The starting design was an antibody Fv modelled against the thioredoxin-like protein YdfQ from Bacillales. It sat across the target's C-terminal helix and the neighbouring strands and loops.

Target sequence: MSFKTIETNTDLEQFITDNELAFLYISRPNCSVCKGLLPQVEEIMKKYPKIALGYVNADQLPDVAGKFSIFTVPVLLLLVDGKEYLREARIVHLQQFEEKIEKIYQGFYSI

Starting design: VH: QVQLVQSGAEVKKPGASVKVSCKASGYTSTRNLIHWVRQAPGQGLEWMGYIDLNNGETKYNEKFKGKATMTSDTSASTAYMELSSLRSDDTAVYYCARISWPDGGSLYWGQGTTVTVSS VL: DIVMTQSPSTLSASVGDRVTITCKASQSINGLMAWYQQKPGKAPKLLISDDNKLQSGVPSRFSGSGSGTEFTLTISSLQPDDFATYFCQQLYKGIVTFGQGTKLEIK

Modelled complex:
Amino acid sequence: MSFKTIETNTDLEQFITDNELAFLYISRPNCSVCKGLLPQVEEIMKKYPKIALGYVNADQLPDVAGKFSIFTVPVLLLLVDGKEYLREARIVHLQQFEEKIEKIYQGFYSI
Amino acid sequence: QVQLVQSGAEVKKPGASVKVSCKASGYTSTRNLIHWVRQAPGQGLEWMGYIDLNNGETKYNEKFKGKATMTSDTSASTAYMELSSLRSDDTAVYYCARISWPDGGSLYWGQGTTVTVSS
Amino acid sequence: DIVMTQSPSTLSASVGDRVTITCKASQSINGLMAWYQQKPGKAPKLLISDDNKLQSGVPSRFSGSGSGTEFTLTISSLQPDDFATYFCQQLYKGIVTFGQGTKLEIK
Repeated sequence: MSFKTIETNTDLEQFITDNELAFLYISRPNCSVCKGLLPQVEEIMKKYPKIALGYVNADQLPDVAGKFSIFTVPVLLLLVDGKEYLREARIVHLQQFEEKIEKIYQGFYSI
Repeated sequence: QVQLVQSGAEVKKPGASVKVSCKASGYTSTRNLIHWVRQAPGQGLEWMGYIDLNNGETKYNEKFKGKATMTSDTSASTAYMELSSLRSDDTAVYYCARISWPDGGSLYWGQGTTVTVSS
Repeated sequence: DIVMTQSPSTLSASVGDRVTITCKASQSINGLMAWYQQKPGKAPKLLISDDNKLQSGVPSRFSGSGSGTEFTLTISSLQPDDFATYFCQQLYKGIVTFGQGTKLEIK
């Protein structure tokens, strides 16, 4: 499963509306931490195929910063029914992140 | 906002049955579970099971299989729970509840329906 | 087969006291935890969701903590409105499990 690149505000709203569990990876082109982290996040998210995966370049879509109160990158967001449920930013602890994703996934889908 | 409105209080004789309704509004999700919870007088909370309002799928606590039957009317956004062969120890408040996932996967409750079983 | 054991079953305290209520799971299952307040004749009211998220309109004197098998609800300075029964709850794979409840009474 790969990330869908979200390039417009319309596409962002449609992505959120179309998916009951929506995951957003918010990055910038000159973020080496973001480049190194993304493959690790992608590998984790393979375990959760019902979660839609979206990638946002915050330089291309600057309104995302205001919409989600983003002050630095990377930011990892899980939206449940269009509302922010989980946020990881600044220092991303992948083990804790995976535990939180698992918790909501098995709870939401009863699996 | 999720709102759950339950049917009114019931007084029944032993051996009768009762059907409690729970109408949901204000929240839309493809995972649309209504949980039923019992609280006998002076006692704690007991989970009875759930029904999915969208497709009618159920899960029962084994303790309540044969006593409770959960059904739904998807077009009316309404869940039902029927209790059969009522006994005095079925006297309780029966709550419906829905999980709100954006608010941490926690239950939001209907007002409760008091069922009193007495001869 | 998760059992939630809540303690104490009854707690007597005075206004201004710091109180702690504990809920222990029989095993660690990475479930979603919540805390509820219930007053007589009323449905339970959500106070704390998993991740120690204080619900809107709930006073900041309430806090939740814990991980693994042990979880706590703390009231840092007890107020008259806080005398009620408190329940912990875990959600795991669609199954809801409650603690037995703690009745918080005025001393």

Every structure and binding verdict here came from computation, not from experiment. Numbering runs sequentially along each chain, and residues without a heavy-chain or light-chain label belong to the target.

Heavy-chain Tyr27, Ser29 and Thr30 hydrogen-bonded to the target's acidic Asp81 or Glu20, while heavy-chain Arg31 and Trp101 gathered around Phe108. The light chain lay along the helix at Lys103 and Gln106, with light-chain Asp50 forming a salt bridge to Lys103. Each step mutated the best design so far, called the reference, and was compared with it.

Step 1 put lysine in place of heavy-chain Thr30, which hydrogen-bonded to Glu20, and serine in place of heavy-chain Pro102, which rested against Lys83. With these mutations, predicted affinity fell sharply. The lysine held Glu20 through its own backbone, but the serine only grazed the target, and light-chain hydrogen bonds to Glu99 and Tyr85 disappeared. Losing proline's rigidity may have loosened the loop.

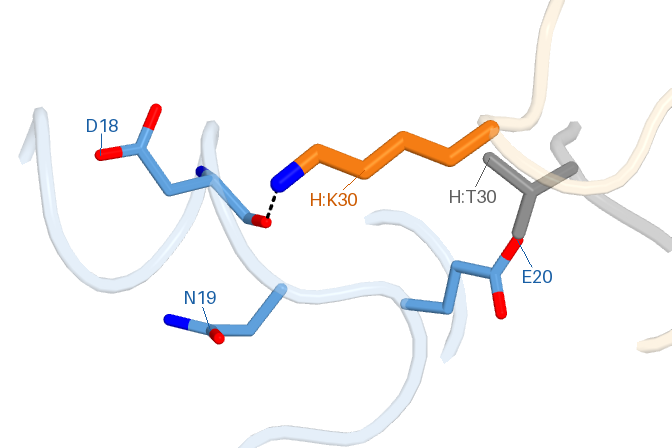
Lysine in place of heavy-chain Thr30 near Asp18, Asn19 and Glu20, with the old side chain gray, the new one orange and target residues blue. These views use one predicted model apiece and draw its polar contacts as dashes; the text counts only contacts that most of the models share.

Step 2 tried isoleucine and asparagine in place of heavy-chain Ser29 and Thr30, partners of Asp81 and Glu20, with glutamine and asparagine in place of light-chain Gly31 and Lys93, both beside Gln106. In this variant, modelled binding was much weaker than in the reference. No reliable pose emerged, leaving the cause open.

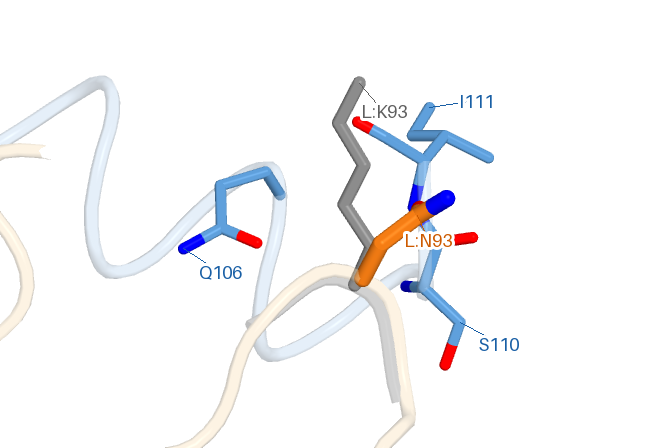
Asparagine in place of light-chain Lys93, overlaid on the reference pose near Gln106, Ser110 and Ile111.

Step 3 introduced aspartate, asparagine, serine and histidine in place of heavy-chain Ser29, Tyr50, Pro102 and Gly104. These had respectively bonded to Asp81, brushed Ser110, leaned on Lys83 and brushed Tyr85. The computed result was a loss of binding relative to the reference. The histidine hydrogen-bonded to Tyr85, but the new serine made no lasting contact, and the aspartate lay near Asp81, where like charges probably repelled.

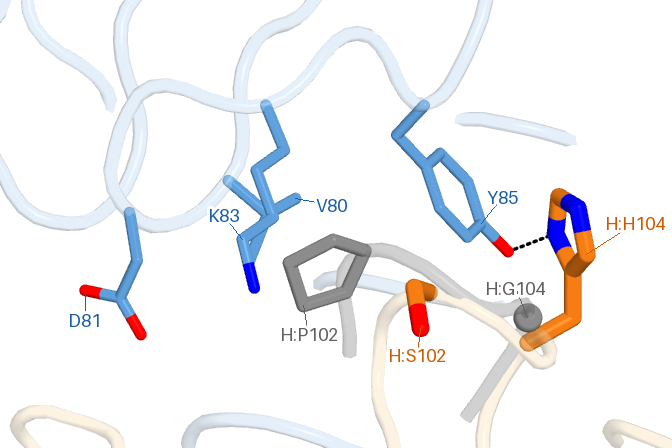
Serine and histidine in place of heavy-chain Pro102 and Gly104, near Asp81, Lys83 and Tyr85.

Step 4 paired serine in place of heavy-chain Pro102, the Lys83 contact, with lysine in place of light-chain Asn30, which touched Lys103 and bonded to the Glu99 backbone. The pair brought a large predicted affinity loss. The binder's placement was uncertain, though added positive charge near Lys103 may have been unfavorable.

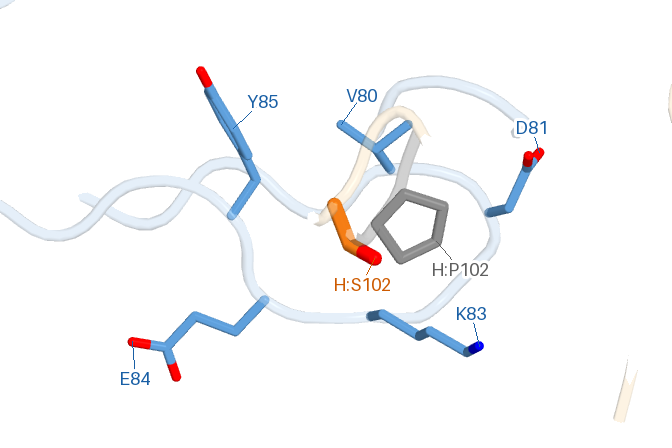
Serine in place of heavy-chain Pro102, near Val80, Lys83 and Tyr85.

Step 5 used tyrosine in place of heavy-chain Trp101, which lay against Val80, Gly107 and Phe108, and glutamine in place of light-chain Asn30, beside Glu99 and Lys103. The modelled interface afterwards was plausibly far less stable. Both mutations were chemically conservative, yet no dependable pose remained to explain the result.

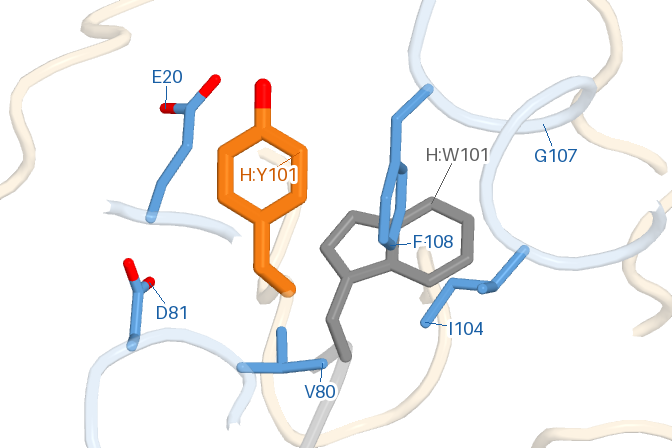
Tyrosine in place of heavy-chain Trp101, near Val80, Ile104 and Phe108.

Step 6 set leucine in place of heavy-chain Tyr27, which bonded to Asp81, and lysine in place of light-chain Gly31, which skimmed Lys103 and Gln106. Predicted affinity dropped steeply, and the pose was unresolved. Leucine's lack of a hydroxyl or repulsion from Lys103 could have contributed.

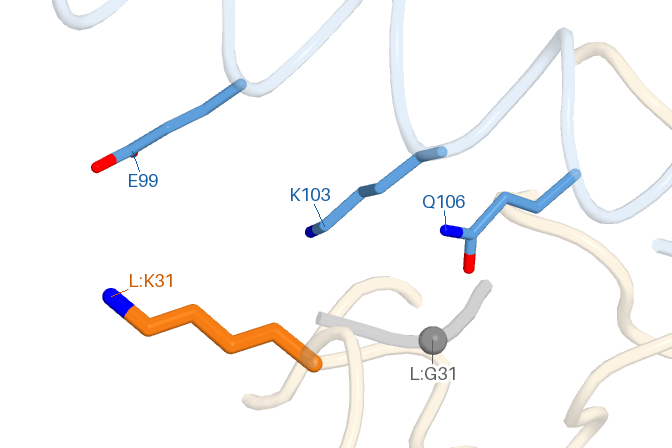
Lysine in place of light-chain Gly31, near Glu99, Lys103 and Gln106.

Step 7 put tryptophan and asparagine in place of heavy-chain Tyr27 and Thr28, both near Asp81, and valine and arginine in place of light-chain Leu32 and Tyr92, which contacted Lys103 and Gln106. This variant was expected to bind far more weakly than the reference. Without a trustworthy structure, no single mutation could be blamed.

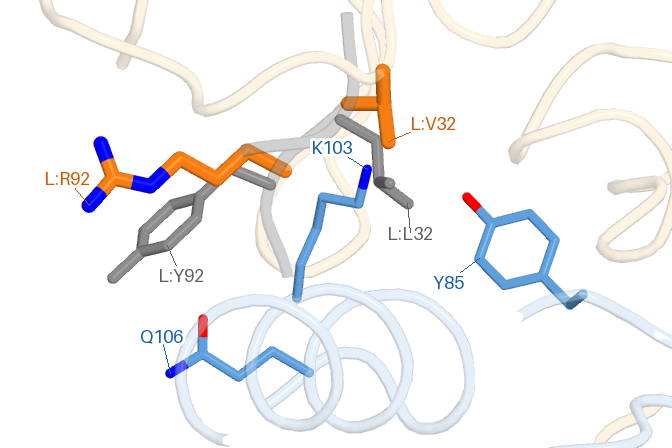
Valine and arginine in place of light-chain Leu32 and Tyr92, near Tyr85, Lys103 and Gln106.

Step 8 tried glycine and alanine in place of heavy-chain Ser29 and Pro102, and leucine and aspartate in place of light-chain Asp50 and Lys93. Their main partners had been Asp81, Lys83, Lys103 and Gln106, respectively. Computed binding showed a heavy loss against the reference. The pose was unclear, but leucine cannot form the salt bridge to Lys103, one likely cost.

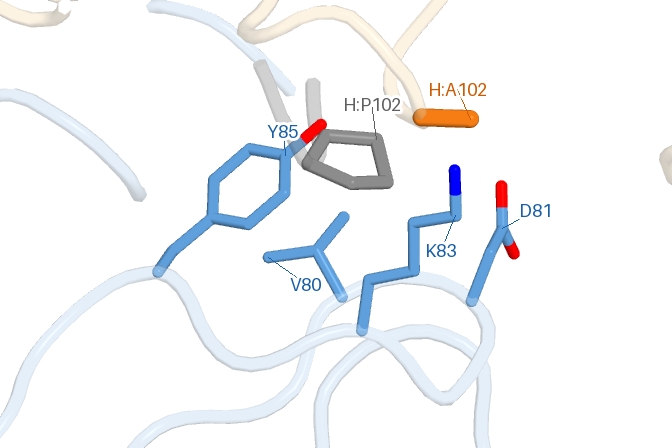
Alanine in place of heavy-chain Pro102, near Val80, Asp81 and Lys83.

Step 9 introduced tryptophan in place of heavy-chain Arg31, which engaged Phe108 through Ser110. It added tyrosine, phenylalanine and serine in place of light-chain Asn30, Gly31 and Gly94, the first two near Lys103 and the third near Ser110. A large predicted affinity loss followed, with no settled pose. The bulky rings may have crowded the interface.

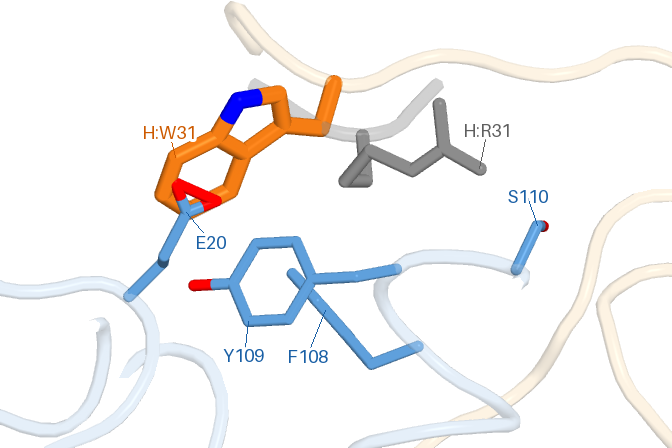
Tryptophan in place of heavy-chain Arg31, overlaid on the reference pose near Glu20, Phe108 and Tyr109.

Step 10 used phenylalanine, asparagine and tyrosine in place of heavy-chain Tyr27, Pro102 and Gly105, neighbours of Asp81, Lys83 and Tyr85. Serine also went in place of light-chain Lys93, which touched Gln106 and Ile111. The resulting interface was plausibly much less stable in the model, whose geometry was too uncertain to show why.

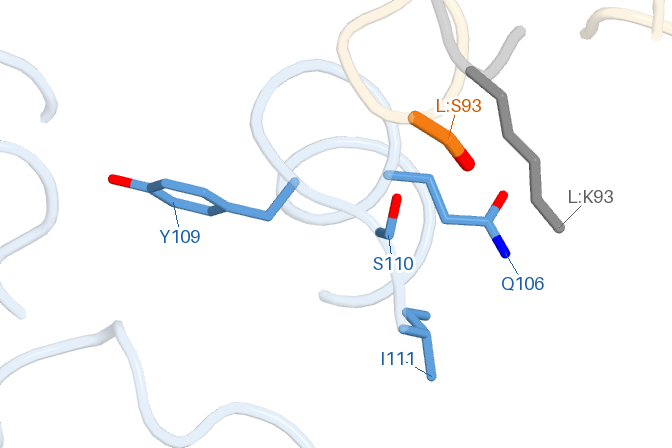
Serine in place of light-chain Lys93, near Gln106, Ser110 and Ile111.

Step 11 set aspartate and isoleucine in place of heavy-chain Arg31 and Trp101, both on Phe108, and glutamate in place of heavy-chain Asp103, which lacked a regular partner. Phenylalanine went in place of light-chain Asn30, beside Lys103. With these mutations, predicted affinity fell a long way. No pose was convincing, though reversing a charge near acidic Glu20 may have hurt.

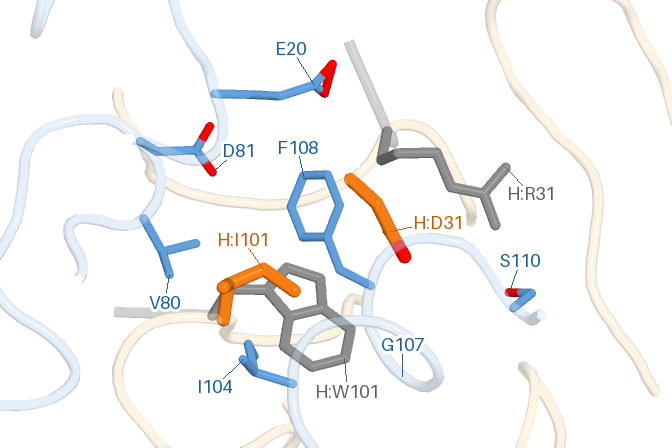
Aspartate and isoleucine in place of heavy-chain Arg31 and Trp101, overlaid on the reference pose near Glu20 and Phe108.

Step 12 put methionine and proline in place of heavy-chain Arg31 and Leu33, both near Ser110. Alanine went in place of light-chain Asp51, which had no stable contact, and threonine in place of light-chain Tyr92, which leaned on Gln106. Modelled binding was far weaker than in the reference. The binder could not be placed reliably, but losing arginine's hydrogen bonds was one possible cause.

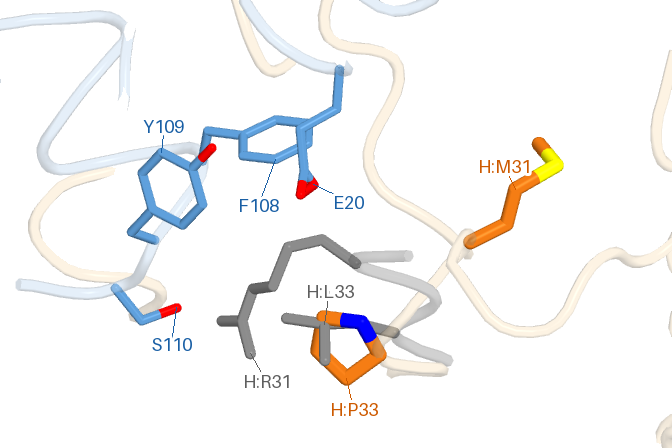
Methionine and proline in place of heavy-chain Arg31 and Leu33, overlaid on the reference pose near Phe108 and Ser110.

Step 13 tried proline in place of light-chain Gly31, which skimmed Lys103 and Gln106, and asparagine in place of light-chain Gly94, which brushed Ser110. The computed result was a large loss of binding. The asparagine hydrogen-bonded to Gly107, Phe108 and Ser110, while heavy-chain Arg31 lost its bond to Ser110 and light-chain bonds to Glu99 and Tyr85 vanished. The new bonds may not have repaid the cost of taking a polar group out of water.

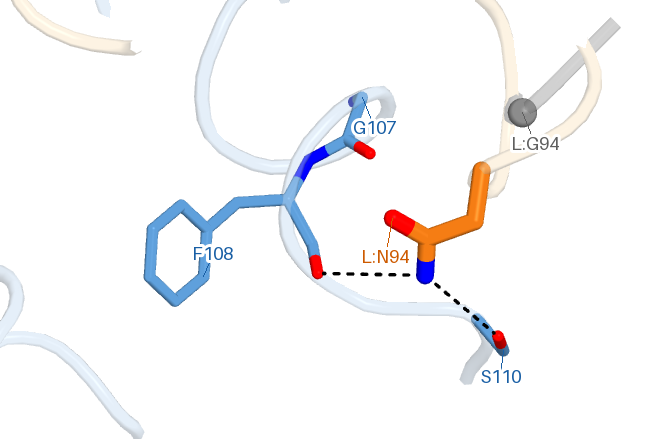
Asparagine in place of light-chain Gly94, near Gly107, Phe108 and Ser110.

Step 14 introduced alanine in place of heavy-chain Gly104, near Tyr85, and asparagine, isoleucine and glutamate in place of light-chain Leu32, Leu91 and Gly94. The first of those three pressed on Lys103, and the others grazed Gln106 and Ser110. The combination gave a severe predicted affinity loss, with no credible pose to interpret.

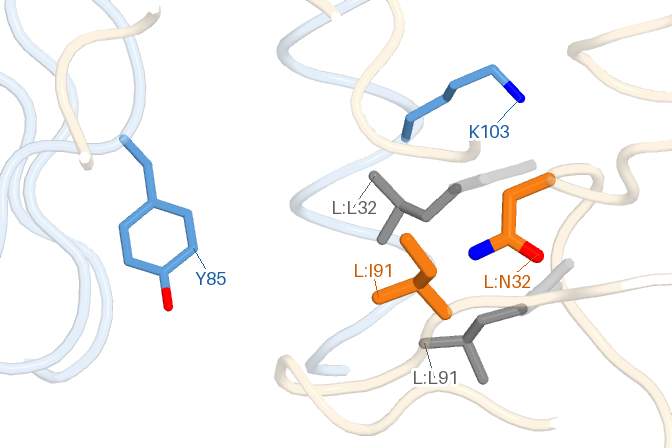
Asparagine and isoleucine in place of light-chain Leu32 and Leu91, near Tyr85 and Lys103.

Step 15 used threonine and proline in place of heavy-chain Gly104 and Gly105, both in faint contact with Tyr85. The modelled interface was plausibly far less stable, and its arrangement was undetermined. This loop may need backbone shapes that glycine adopts most easily.

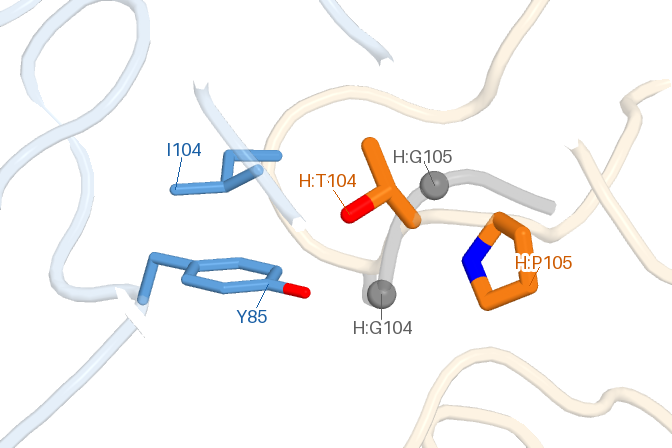
Threonine and proline in place of heavy-chain Gly104 and Gly105, overlaid on the reference pose near Tyr85 and Ile104.

Step 16, with the starting design still the reference, put lysine in place of heavy-chain Thr30, the Glu20 partner, and leucine in place of light-chain Gly94, near Ser110. With these mutations, predicted affinity rose, and both were carried into a new reference. The lysine reached the Asp18 backbone. The leucine lay against Phe108, Tyr109 and Ser110 and made a backbone hydrogen bond with Gly107. Because the same lysine had appeared in the losing first step, the leucine's nonpolar packing was an attractive explanation, but no variant isolated it.

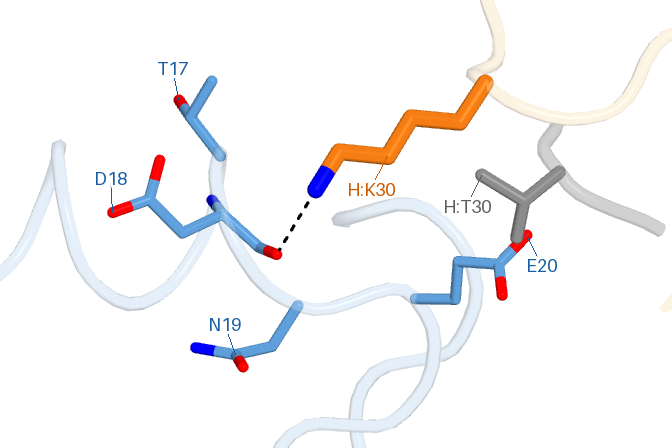
Lysine in place of heavy-chain Thr30, near Thr17, Asp18 and Glu20.

Step 17 set leucine in place of heavy-chain Trp101, then against Val80, Ile104, Gly107 and Phe108, and proline in place of light-chain Gly31, which grazed Lys103. It added lysine in place of heavy-chain Asn32 and arginine in place of light-chain Lys53, neither then in sustained contact. This variant's predicted binding was stronger than the reference's, and all four mutations were kept. The leucine touched Glu20 and Phe108, while the arginine lay on Tyr85 and bonded to its backbone. The proline and new lysine added no contacts. Heavy-chain Lys30 shifted its hydrogen bond to Thr17, and heavy-chain Tyr27 and Ser29 lost theirs to Asp81. The hold on Tyr85 may have helped offset those losses, though the mutations' shares could not be separated.

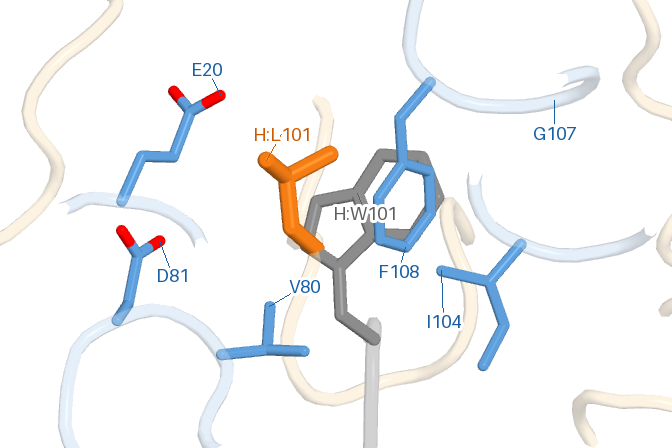
Leucine in place of heavy-chain Trp101, near Glu20, Val80 and Phe108.

That variant was the best overall, and was predicted to bind far better than the start. It carried heavy-chain Lys30, Lys32 and Leu101 with light-chain Pro31, Arg53 and Leu94.

Final design: VH: QVQLVQSGAEVKKPGASVKVSCKASGYTSKRKLIHWVRQAPGQGLEWMGYIDLNNGETKYNEKFKGKATMTSDTSASTAYMELSSLRSDDTAVYYCARISLPDGGSLYWGQGTTVTVSS VL: DIVMTQSPSTLSASVGDRVTITCKASQSINPLMAWYQQKPGKAPKLLISDDNRLQSGVPSRFSGSGSGTEFTLTISSLQPDDFATYFCQQLYKLIVTFGQGTKLEIK

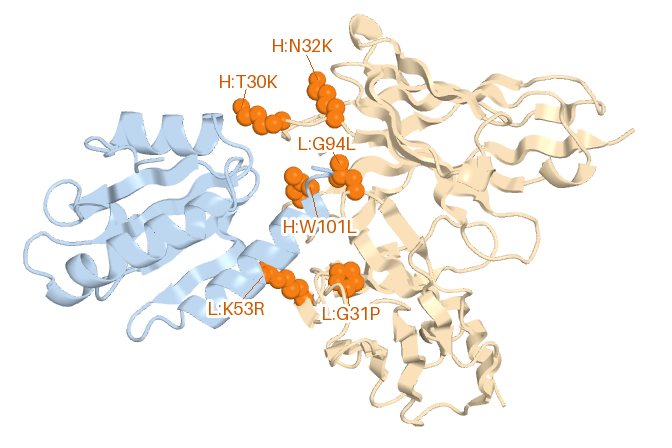
The whole final complex, with the target pale blue, the binder pale orange and side chains that differ from the start as orange spheres.

For this target, the predictions favored nonpolar side chains around Gly107 and Phe108, supplied by heavy-chain Leu101 and light-chain Leu32, Leu91 and Leu94. On either side they favored complementary charge: basic heavy-chain Lys30 and Arg31 by Asp18 and Glu20, and acidic light-chain Asp50 and Asp51 at Lys103. Heavy-chain Pro102 against Lys83, the long light-chain Arg53 on Tyr85, and light-chain Tyr92 and Lys93 at Gln106 completed the interface. Hydrogen bonds to Asp81 and the large ring of heavy-chain Trp101 were dispensable in the final combination.

The predictions disfavored variants that put like charges near Glu20, Asp81 or Lys103, or that replaced heavy-chain Arg31, Pro102, Gly104 or Gly105, or light-chain Asn30. Those mutations always came with others, so each warning remains tentative.